# A nanobody against glyoxalase, side chain by side chain

Our target was glyoxalase: MNDRENDLVKARPQISPKSISENMSNDERFQNSTLRPVIKLQSSLLIAAFRNYIIKRKNVFYDLSLEKRLQYIENAIQKDMKFRNSLKGMIIGQFTLKEYQEYIQNSSPLNKRMMNIVVERLKDNVLLFEKDVSFTAVI

Our starting nanobody, numbered sequentially along the chain, was: QLQLVESGGGLVQAGGSLRLSCTASGSARSMGWFRQGPGKEREFVASINIKDGETYYVDSVKGRFTISRDNAKNTLYLQMNSLKSEDTAVYYCAALRLSPNFAGLHWGKGTRVTVSS

Co-folded model of the target and the binder:
């Protein structure tokens, strides 16, 4: 494993060992061992990217009710393919070569799991999306 | 109905510390602190994701404030150190509930923090 691969794995937050078990499917194992740690690592960047998405759409998000904000997040990630692909790149760019080679053998269902986690994370953090706020994630 | 009860506000000298508490009557997906200073709009201060413990801070409080949670007590904390006059505000606890059938943002009544010179 080269310096890039070692550095990428070291940067990741620790995930509870209970989330990894021998009864998991291969997709669930990849989700828990790679997707969740990488998405958690990238959370501040994903949040910043979504804030920029809001700005580019004239800040309409901030006029929405909670329910409409949650739907807006879903639509931005699941239906706006340009934005979805940019977020996917931010996540995949943190994979080791071994993880990437595993990912491409089963990418369609793993993309679905990946984007569902991103949507869940943004929805869970909807409190962060206030107008004209700068913030820093602390893991 | 999720109820949020804040405590710990008060008068403190600049450079001092306070710890705010917020007890929730039930579970939430994320919780946070907001504040509203005199003549200002309510602004985000800090939040915590309940599931994985990830925290976020507005830049003006980073390194001075620490958000934490005691999951057993359903209690959210905000440790505020190195307080400045601009931290003077009413501090509100907020909680986000999400389920397949419900989405709601719940607010406490607030606790006043006054920072004097």
């Amino acid at each position: 494993m080269n310096d890039r691969e070692n550095d990428l794995v070291k940067a990741r937050p620790q995930i509870s060992p209970k989330s990894i078990s021998e009864n998991m499917s291969n997709d669930e194992r990849f989700q828990n061992s790679t997707l969740r740690p990488v998405i958690k690592l990238q959370s501040s960047l994903l949040i910043a990217a979504f804030r920029n998405y809001i700005i580019k759409r004239k800040n309409v998000f901030y006029d929405l009710s909670l329910e409409k904000r949650l739907q807006y997040i879903e639509n931005a990630i699941q239906k706006d393919m340009k934005f979805r692909n940019s977020l996917k790149g931010m996540i995949i760019g943190q994979f080791t070569l071994k993880e990437y080679q595993e990912y491409i053998q089963n990418s369609s269902p793993l993309n679905k799991r990946m984007m569902n986690i991103v949507v869940e994370r943004l929805k869970d953090n909807v409190l962060l999306f206030e107008k004209d706020v700068s913030f820093t994630a602390v893991i | 109905q999720l109820q949020l009860v804040e405590s710990g506000g008060g008068l403190v000298q600049a450079g001092g510390s306070l710890r705010l508490s917020c007890t929730a009557s039930g579970s939430a997906r994320s919780m946070g602190w907001f504040r509203q200073g005199p003549g200002k709009e309510r602004e985000f201060v800090a939040s915590i994701n309940i599931k994985d413990g990830e925290t976020y801070y507005v830049d003006s409080v980073k390194g001075r404030f620490t958000i934490s949670r005691d999951n057993a007590k359903n209690t959210l904390y905000l440790q505020m150190n190195s307080l400045k006059s601009e931290d003077t505000a009413v501090y509100y606890c907020a909680a986000l509930r999400l389920s397949p059938n419900f989405a709601g943002l719940h607010w406490g009544k607030g606790t006043r923090v006054t920072v004097s010179s």

Every structure and binding change here came from a computational model judging predicted interfaces, and none was measured.

## The binding loops and the target's helices

With D52W/L98D introduced, the binder's predicted affinity for the target fell. Binder D52, in CDR2, had formed a salt bridge with target R121. Tryptophan lay against target K40, I117 and R121 but offered no countercharge. In CDR3, binder L98 had rested on target L70 and K123, whereas aspartate found no lasting partner. Either loss could explain the result, and the starting design remained the parent sequence.

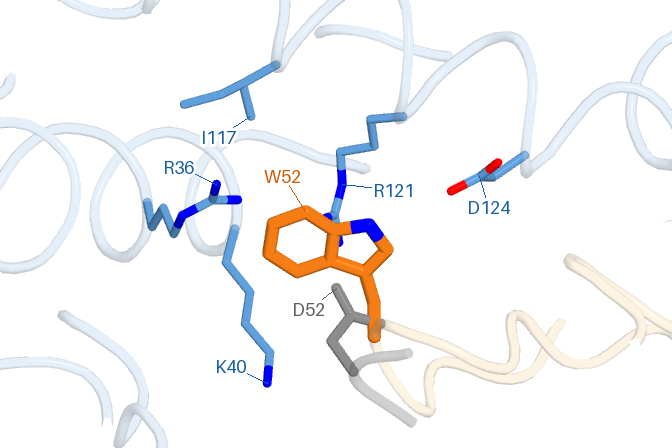
Here is D52W, with the old side chain gray, the new one orange, and target residues including K40, I117 and R121 blue. Throughout, dashed lines are the polar contacts of just the one model drawn; the text follows the consensus of the predictions, so the two can differ.

Honestly, the Y56R/L96F mutant looked like a big step backward in the predictions. Binder Y56, at the end of CDR2, had nestled against target I47, L128 and A137, while binder L96, in CDR3, met target L66, D124 and V126. The model could not place this variant reliably. Putting a charge among greasy side chains was a plausible culprit, though we had no new contacts to check.

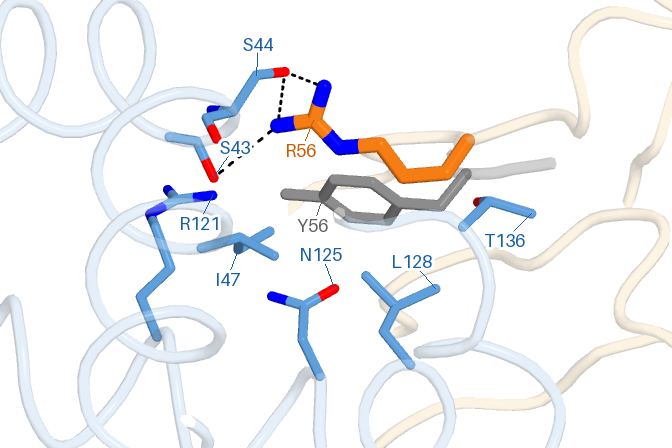
Y56R is shown with target I47, N125 and L128.

S30I/L96I, within the binding loops, strongly disfavored predicted binding. Binder S30, in CDR1, had hydrogen-bonded to the backbone of target D124, which isoleucine's side chain cannot do. At binder position 96, isoleucine moved the branch closer to the backbone, perhaps spoiling the fit. No trustworthy complex emerged to separate these explanations.

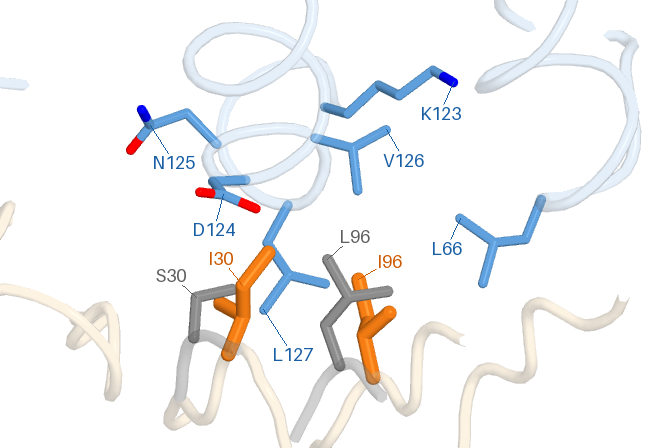
S30I and L96I appear with target L66, D124 and V126.

With D52S/L96V in place, computed affinity dropped. Serine at binder position 52 gave up the salt bridge to target R121 and only grazed target K40. The shorter valine kept target V126 and picked up L127 but let go of L66 and D124, while binder L105 slipped off target L127. Both lost charge and lost reach may have mattered.

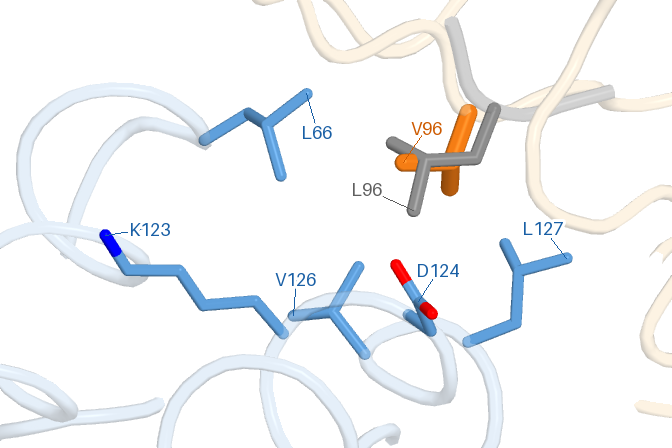
Here is L96V beside target L66, D124, V126 and L127.

The R29F/T55P mutant looked, in the model, like a major setback. Binder R29, in CDR1, had formed a salt bridge with target D124. Phenylalanine instead settled on target L66, L70 and V126 as the whole binder shifted, and binder L98 lost its hold on target L70 and K123. Binder T55 had paired backbone to backbone with target V138; proline, which has no amide hydrogen, kept no stable contact there.

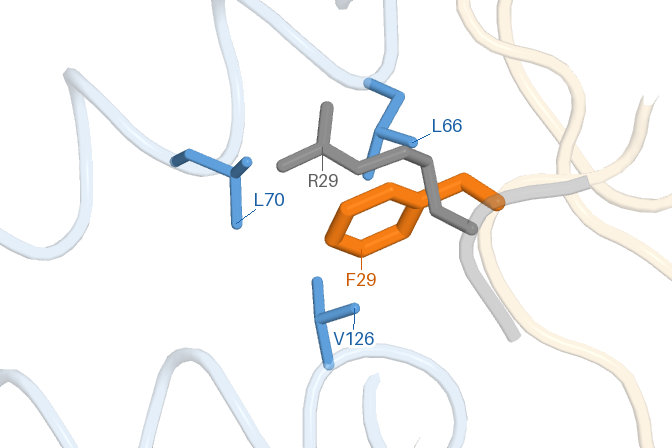
R29F is shown with target L66, L70 and V126, the old binder laid onto the new pose.

N49K/D52Q, within CDR2, heavily disfavored modelled binding. Binder N49 had only brushed target D124 and N125, and binder D52 had paired with target R121. The variant had no dependable placement. My reading is that adding a positive charge while removing a negative one suited a loop facing target K40 and R121 poorly.

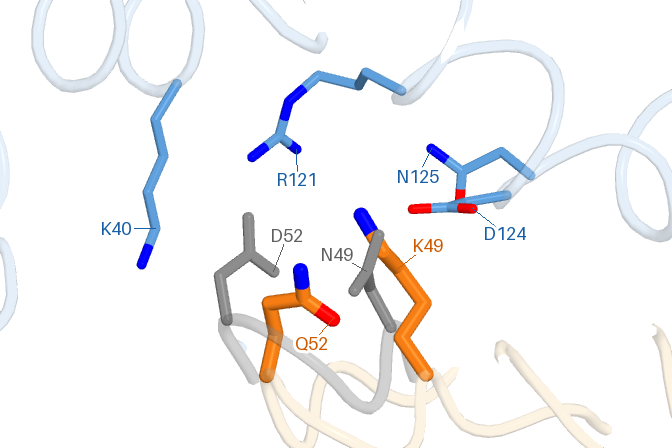
N49K and D52Q appear with target K40, R121, D124 and N125.

With L96F/G104A introduced, predicted affinity held steady, and the parent sequence stayed. Phenylalanine kept leucine's partners and added target L70, which binder L98 gave up. Binder position 104 merely skimmed target L66 either way, though neighboring binder A103 now leaned on it. So position 96 could apparently accommodate a ring, which points to Y56R as the likelier problem in Y56R/L96F.

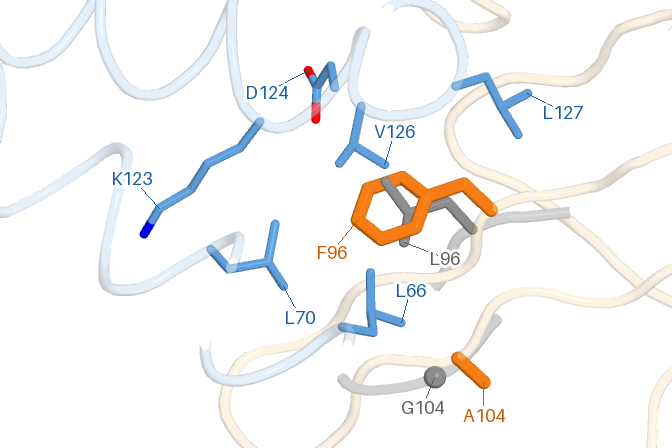
Here are L96F and G104A with target L66, L70 and V126.

## Around target K40, R121 and L127

Frankly, the E54R/T55I mutant looked far worse in the predictions. Binder E54, in CDR2, had sat loosely near target K40 and the target's tail. Arginine hydrogen-bonded to the backbones of target K40 and I139, while isoleucine preserved the backbone pairing with target V138 and touched I139. Those added contacts don't explain the decline. Possible causes were a positive charge near target K40 and R121, or the loss of threonine's own hydrogen bond to target V138.

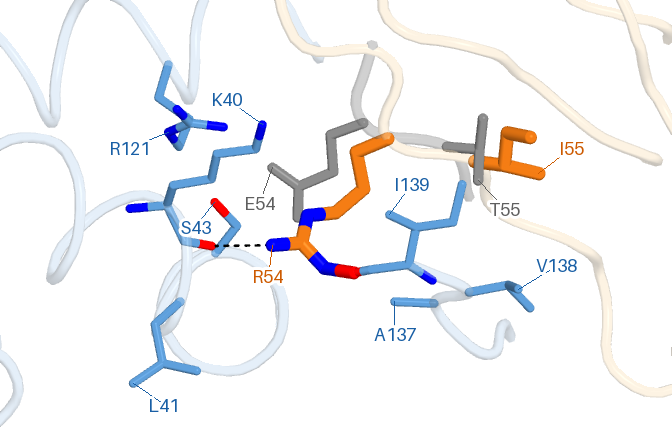
E54R and T55I are shown with target K40, R121, V138 and I139.

G32E/L105Y sharply disfavored computed binding. Binder G32, just past CDR1, had lain at the edge of target L127, and binder L105, in CDR3, had pressed against that same leucine. The model found no convincing arrangement for the variant. An acid and a bulky ring may simply have crowded this hydrophobic spot.

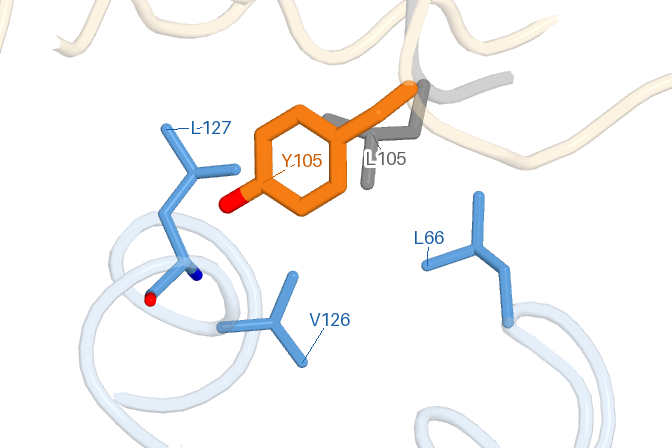
L105Y appears with target L66, V126 and L127, the variant laid onto the earlier design's pose.

With K51A/E54D introduced, modelled affinity stayed about level, and neither mutation was kept. Alanine removed the salt bridge from binder K51 to target E120, while the new binder D54 formed one with target R121. One ion pair may have paid for the other.

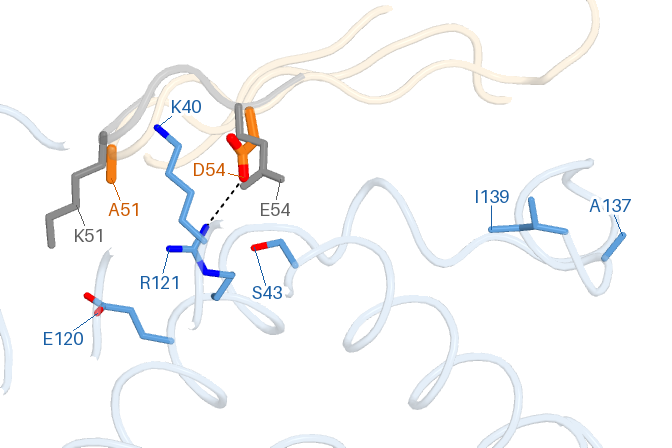
Here are K51A and E54D with target K40, E120 and R121.

The G104L/L105M mutant looked like a step backward for predicted binding. Leucine at binder position 104 engaged target L66 hardly more than glycine had, and methionine retained the contact with target L127. Binder A103 gained target L66 as binder L98 lost target L70. But that exchange also occurred in the neutral L96F/G104A variant, so the contacts leave this result unexplained.

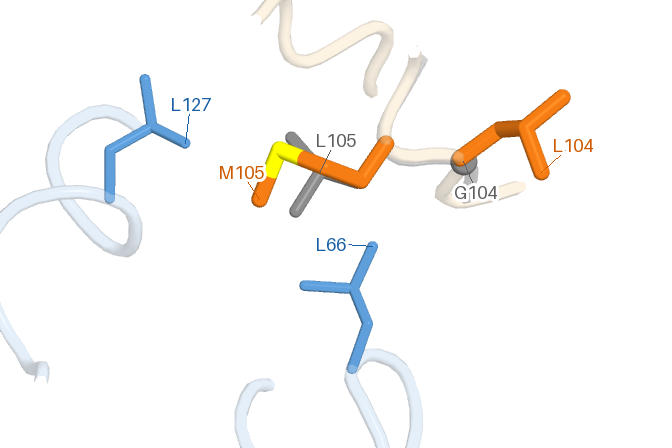
G104L and L105M are shown beside target L66 and L127.

S47M/E54D, in and beside CDR2, favored predicted binding, and this variant became the parent sequence. Binder S47 had scarcely reached target L128; methionine spread over target N125, L127 and L128. Binder D54 formed salt bridges with both target K40 and R121, suggesting that the shorter acid positioned its charge better. Binder Y56 also gained a hydrogen bond to target N125. The mutations arrived together, so we couldn't divide the credit.

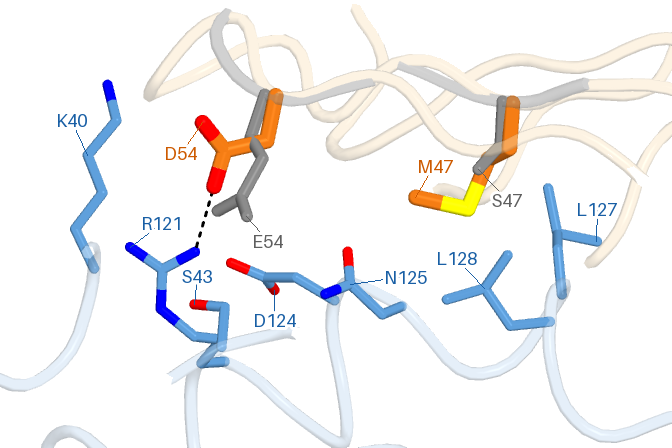
S47M and E54D appear with target K40, R121, N125 and L128.

With N49L/L105I added, predicted affinity rose, and both mutations joined the parent sequence. Binder N49 had by then been hydrogen-bonding to target N125; leucine instead fitted against target D124 and N125. Isoleucine at binder position 105 held target L127 and also reached L66, while binder F44 picked up target F135. Better packing apparently outweighed losing binder K51's salt bridge to target E120 and binder Y56's hydrogen bond to target N125.

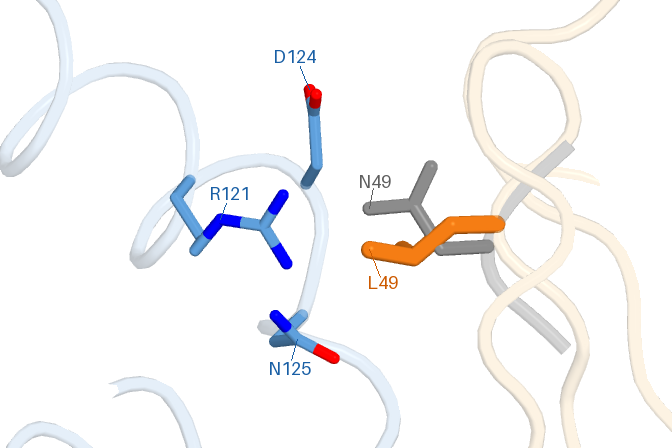
Here is N49L with target R121, D124 and N125.

Honestly, the L49V/I105L mutant looked like a long step backward in the model, and it was dropped. Valine still touched target D124 but fell short of N125, and the restored leucine kept target L127 but lost L66. Binder F44 also came away from target F135. All these side chains were hydrophobic, so length and branching probably made the difference.

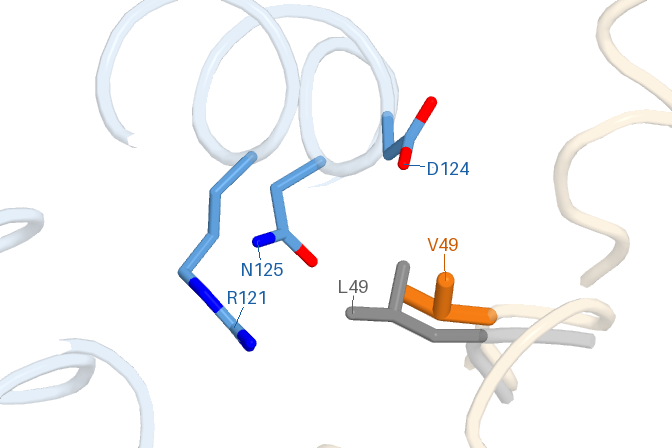
L49V is shown with target R121, D124 and N125.

D54K/A103G, within the binding loops, strongly disfavored predicted binding. Lysine abolished binder D54's salt bridges to target K40 and R121, leaving only glancing contacts around target S43 and V138. Glycine removed binder A103's light touch on target L66, E67 and L70. I suspect the charge reversal, since the variant with arginine at 54 also fared badly, though neither mutation was tried alone.

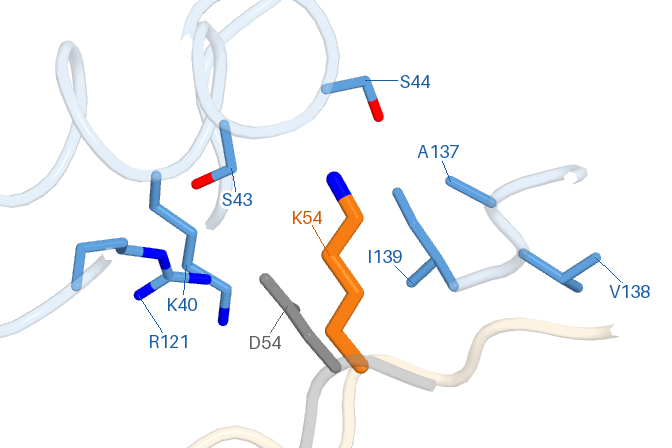
D54K appears with target K40, S43, R121 and V138.

## Along the target helix from E120 to L128

With M47S/F102Y introduced, computed affinity rose, giving us a new parent sequence. Returning binder position 47 to serine surrendered methionine's contacts with target N125, L127 and L128, and neither ring at binder position 102, in CDR3, engaged the target consistently. Elsewhere, binder D54 settled against target K40 and binder A103 against target L66, while other contacts, including binder R29's salt bridge to target E120, disappeared. The contacts don't clearly explain the gain, but methionine was evidently dispensable.

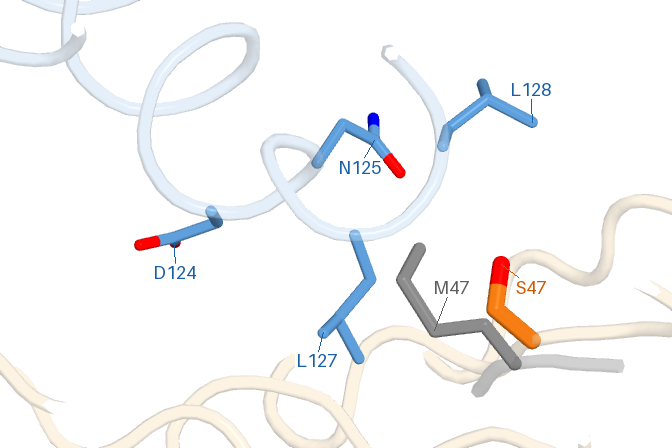
Here is M47S with target N125, L127 and L128.

The Y56L/L96E mutant looked like a severe setback in the predictions. Binder Y56 had lain against target I47, N125 and L128, its hydrogen bond to N125 restored; leucine only brushed them. Glutamate at binder position 96 put a charge among target L66, V126 and L127, where shedding water would probably be costly. The binder shifted, and its S30 lost the hydrogen bond to target D124.

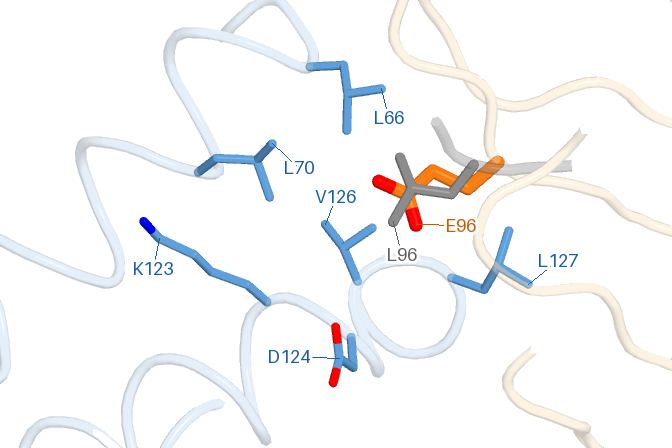
L96E is shown with target L66, D124, V126 and L127.

R29Y/A94R greatly disfavored modelled binding, leaving the parent sequence unchanged. Tyrosine could not reproduce binder R29's salt bridge to target D124. Binder A94, at the base of CDR3, had sat just within reach of target L127, where a long, charged arginine might not fit. With no reliable structure for the variant, both explanations remained conjecture.

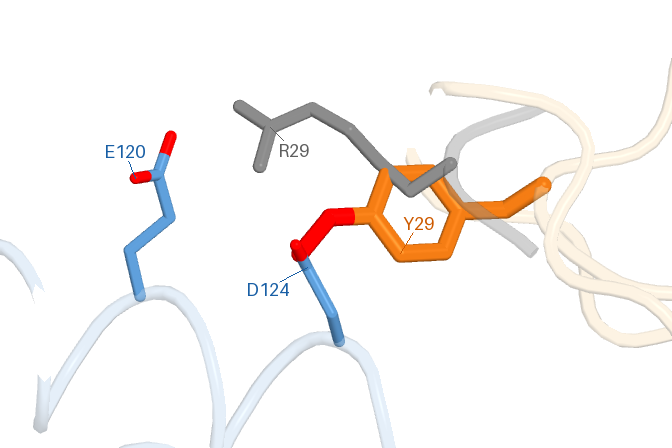
R29Y appears with target E120 and D124.

## The whole interface

The best design carried N49L/E54D/F102Y/L105I. Its interface was confidently modelled, and it was predicted to bind far better than the start.

Its sequence was: QLQLVESGGGLVQAGGSLRLSCTASGSARSMGWFRQGPGKEREFVASILIKDGDTYYVDSVKGRFTISRDNAKNTLYLQMNSLKSEDTAVYYCAALRLSPNYAGIHWGKGTRVTVSS

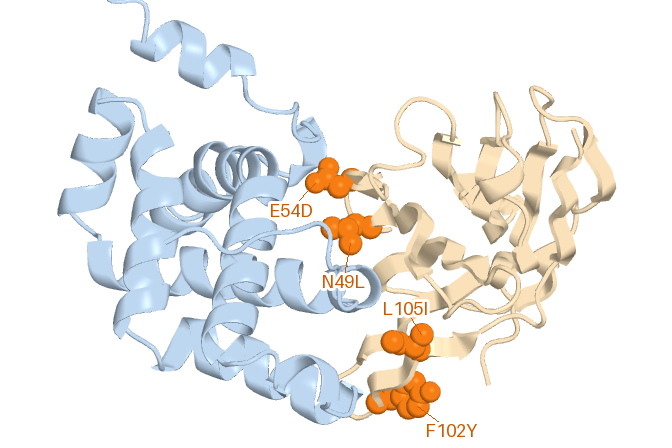
Here is the whole final complex, with the target pale blue, the binder pale orange, and side chains that differ from the start as orange spheres.

So what did this target want? The predictions favored aspartates at binder positions 52 and 54, facing target K40 and R121. They favored keeping binder R29 and S30, for a salt bridge and a hydrogen bond to target D124, and binder Y56, whose ring and hydroxyl suited target I47, L128 and N125.

They also favored hydrophobic side chains of the proper shape: binder L49 against target D124 and N125, binder L96 on target V126 and L127, binder L98 on target L70, and binder I105 spanning target L66 and L127. Binder F34 and F44 covered target L127 and L128, though neither was varied.

The things to avoid, by these predictions, were positive charge near target K40 and R121, charged side chains on the hydrophobic patches, valine at binder position 49 or 96, and proline at binder position 55. Because the mutations came in pairs, each of those preferences is an inference, and extra contacts alone never guaranteed better predicted binding.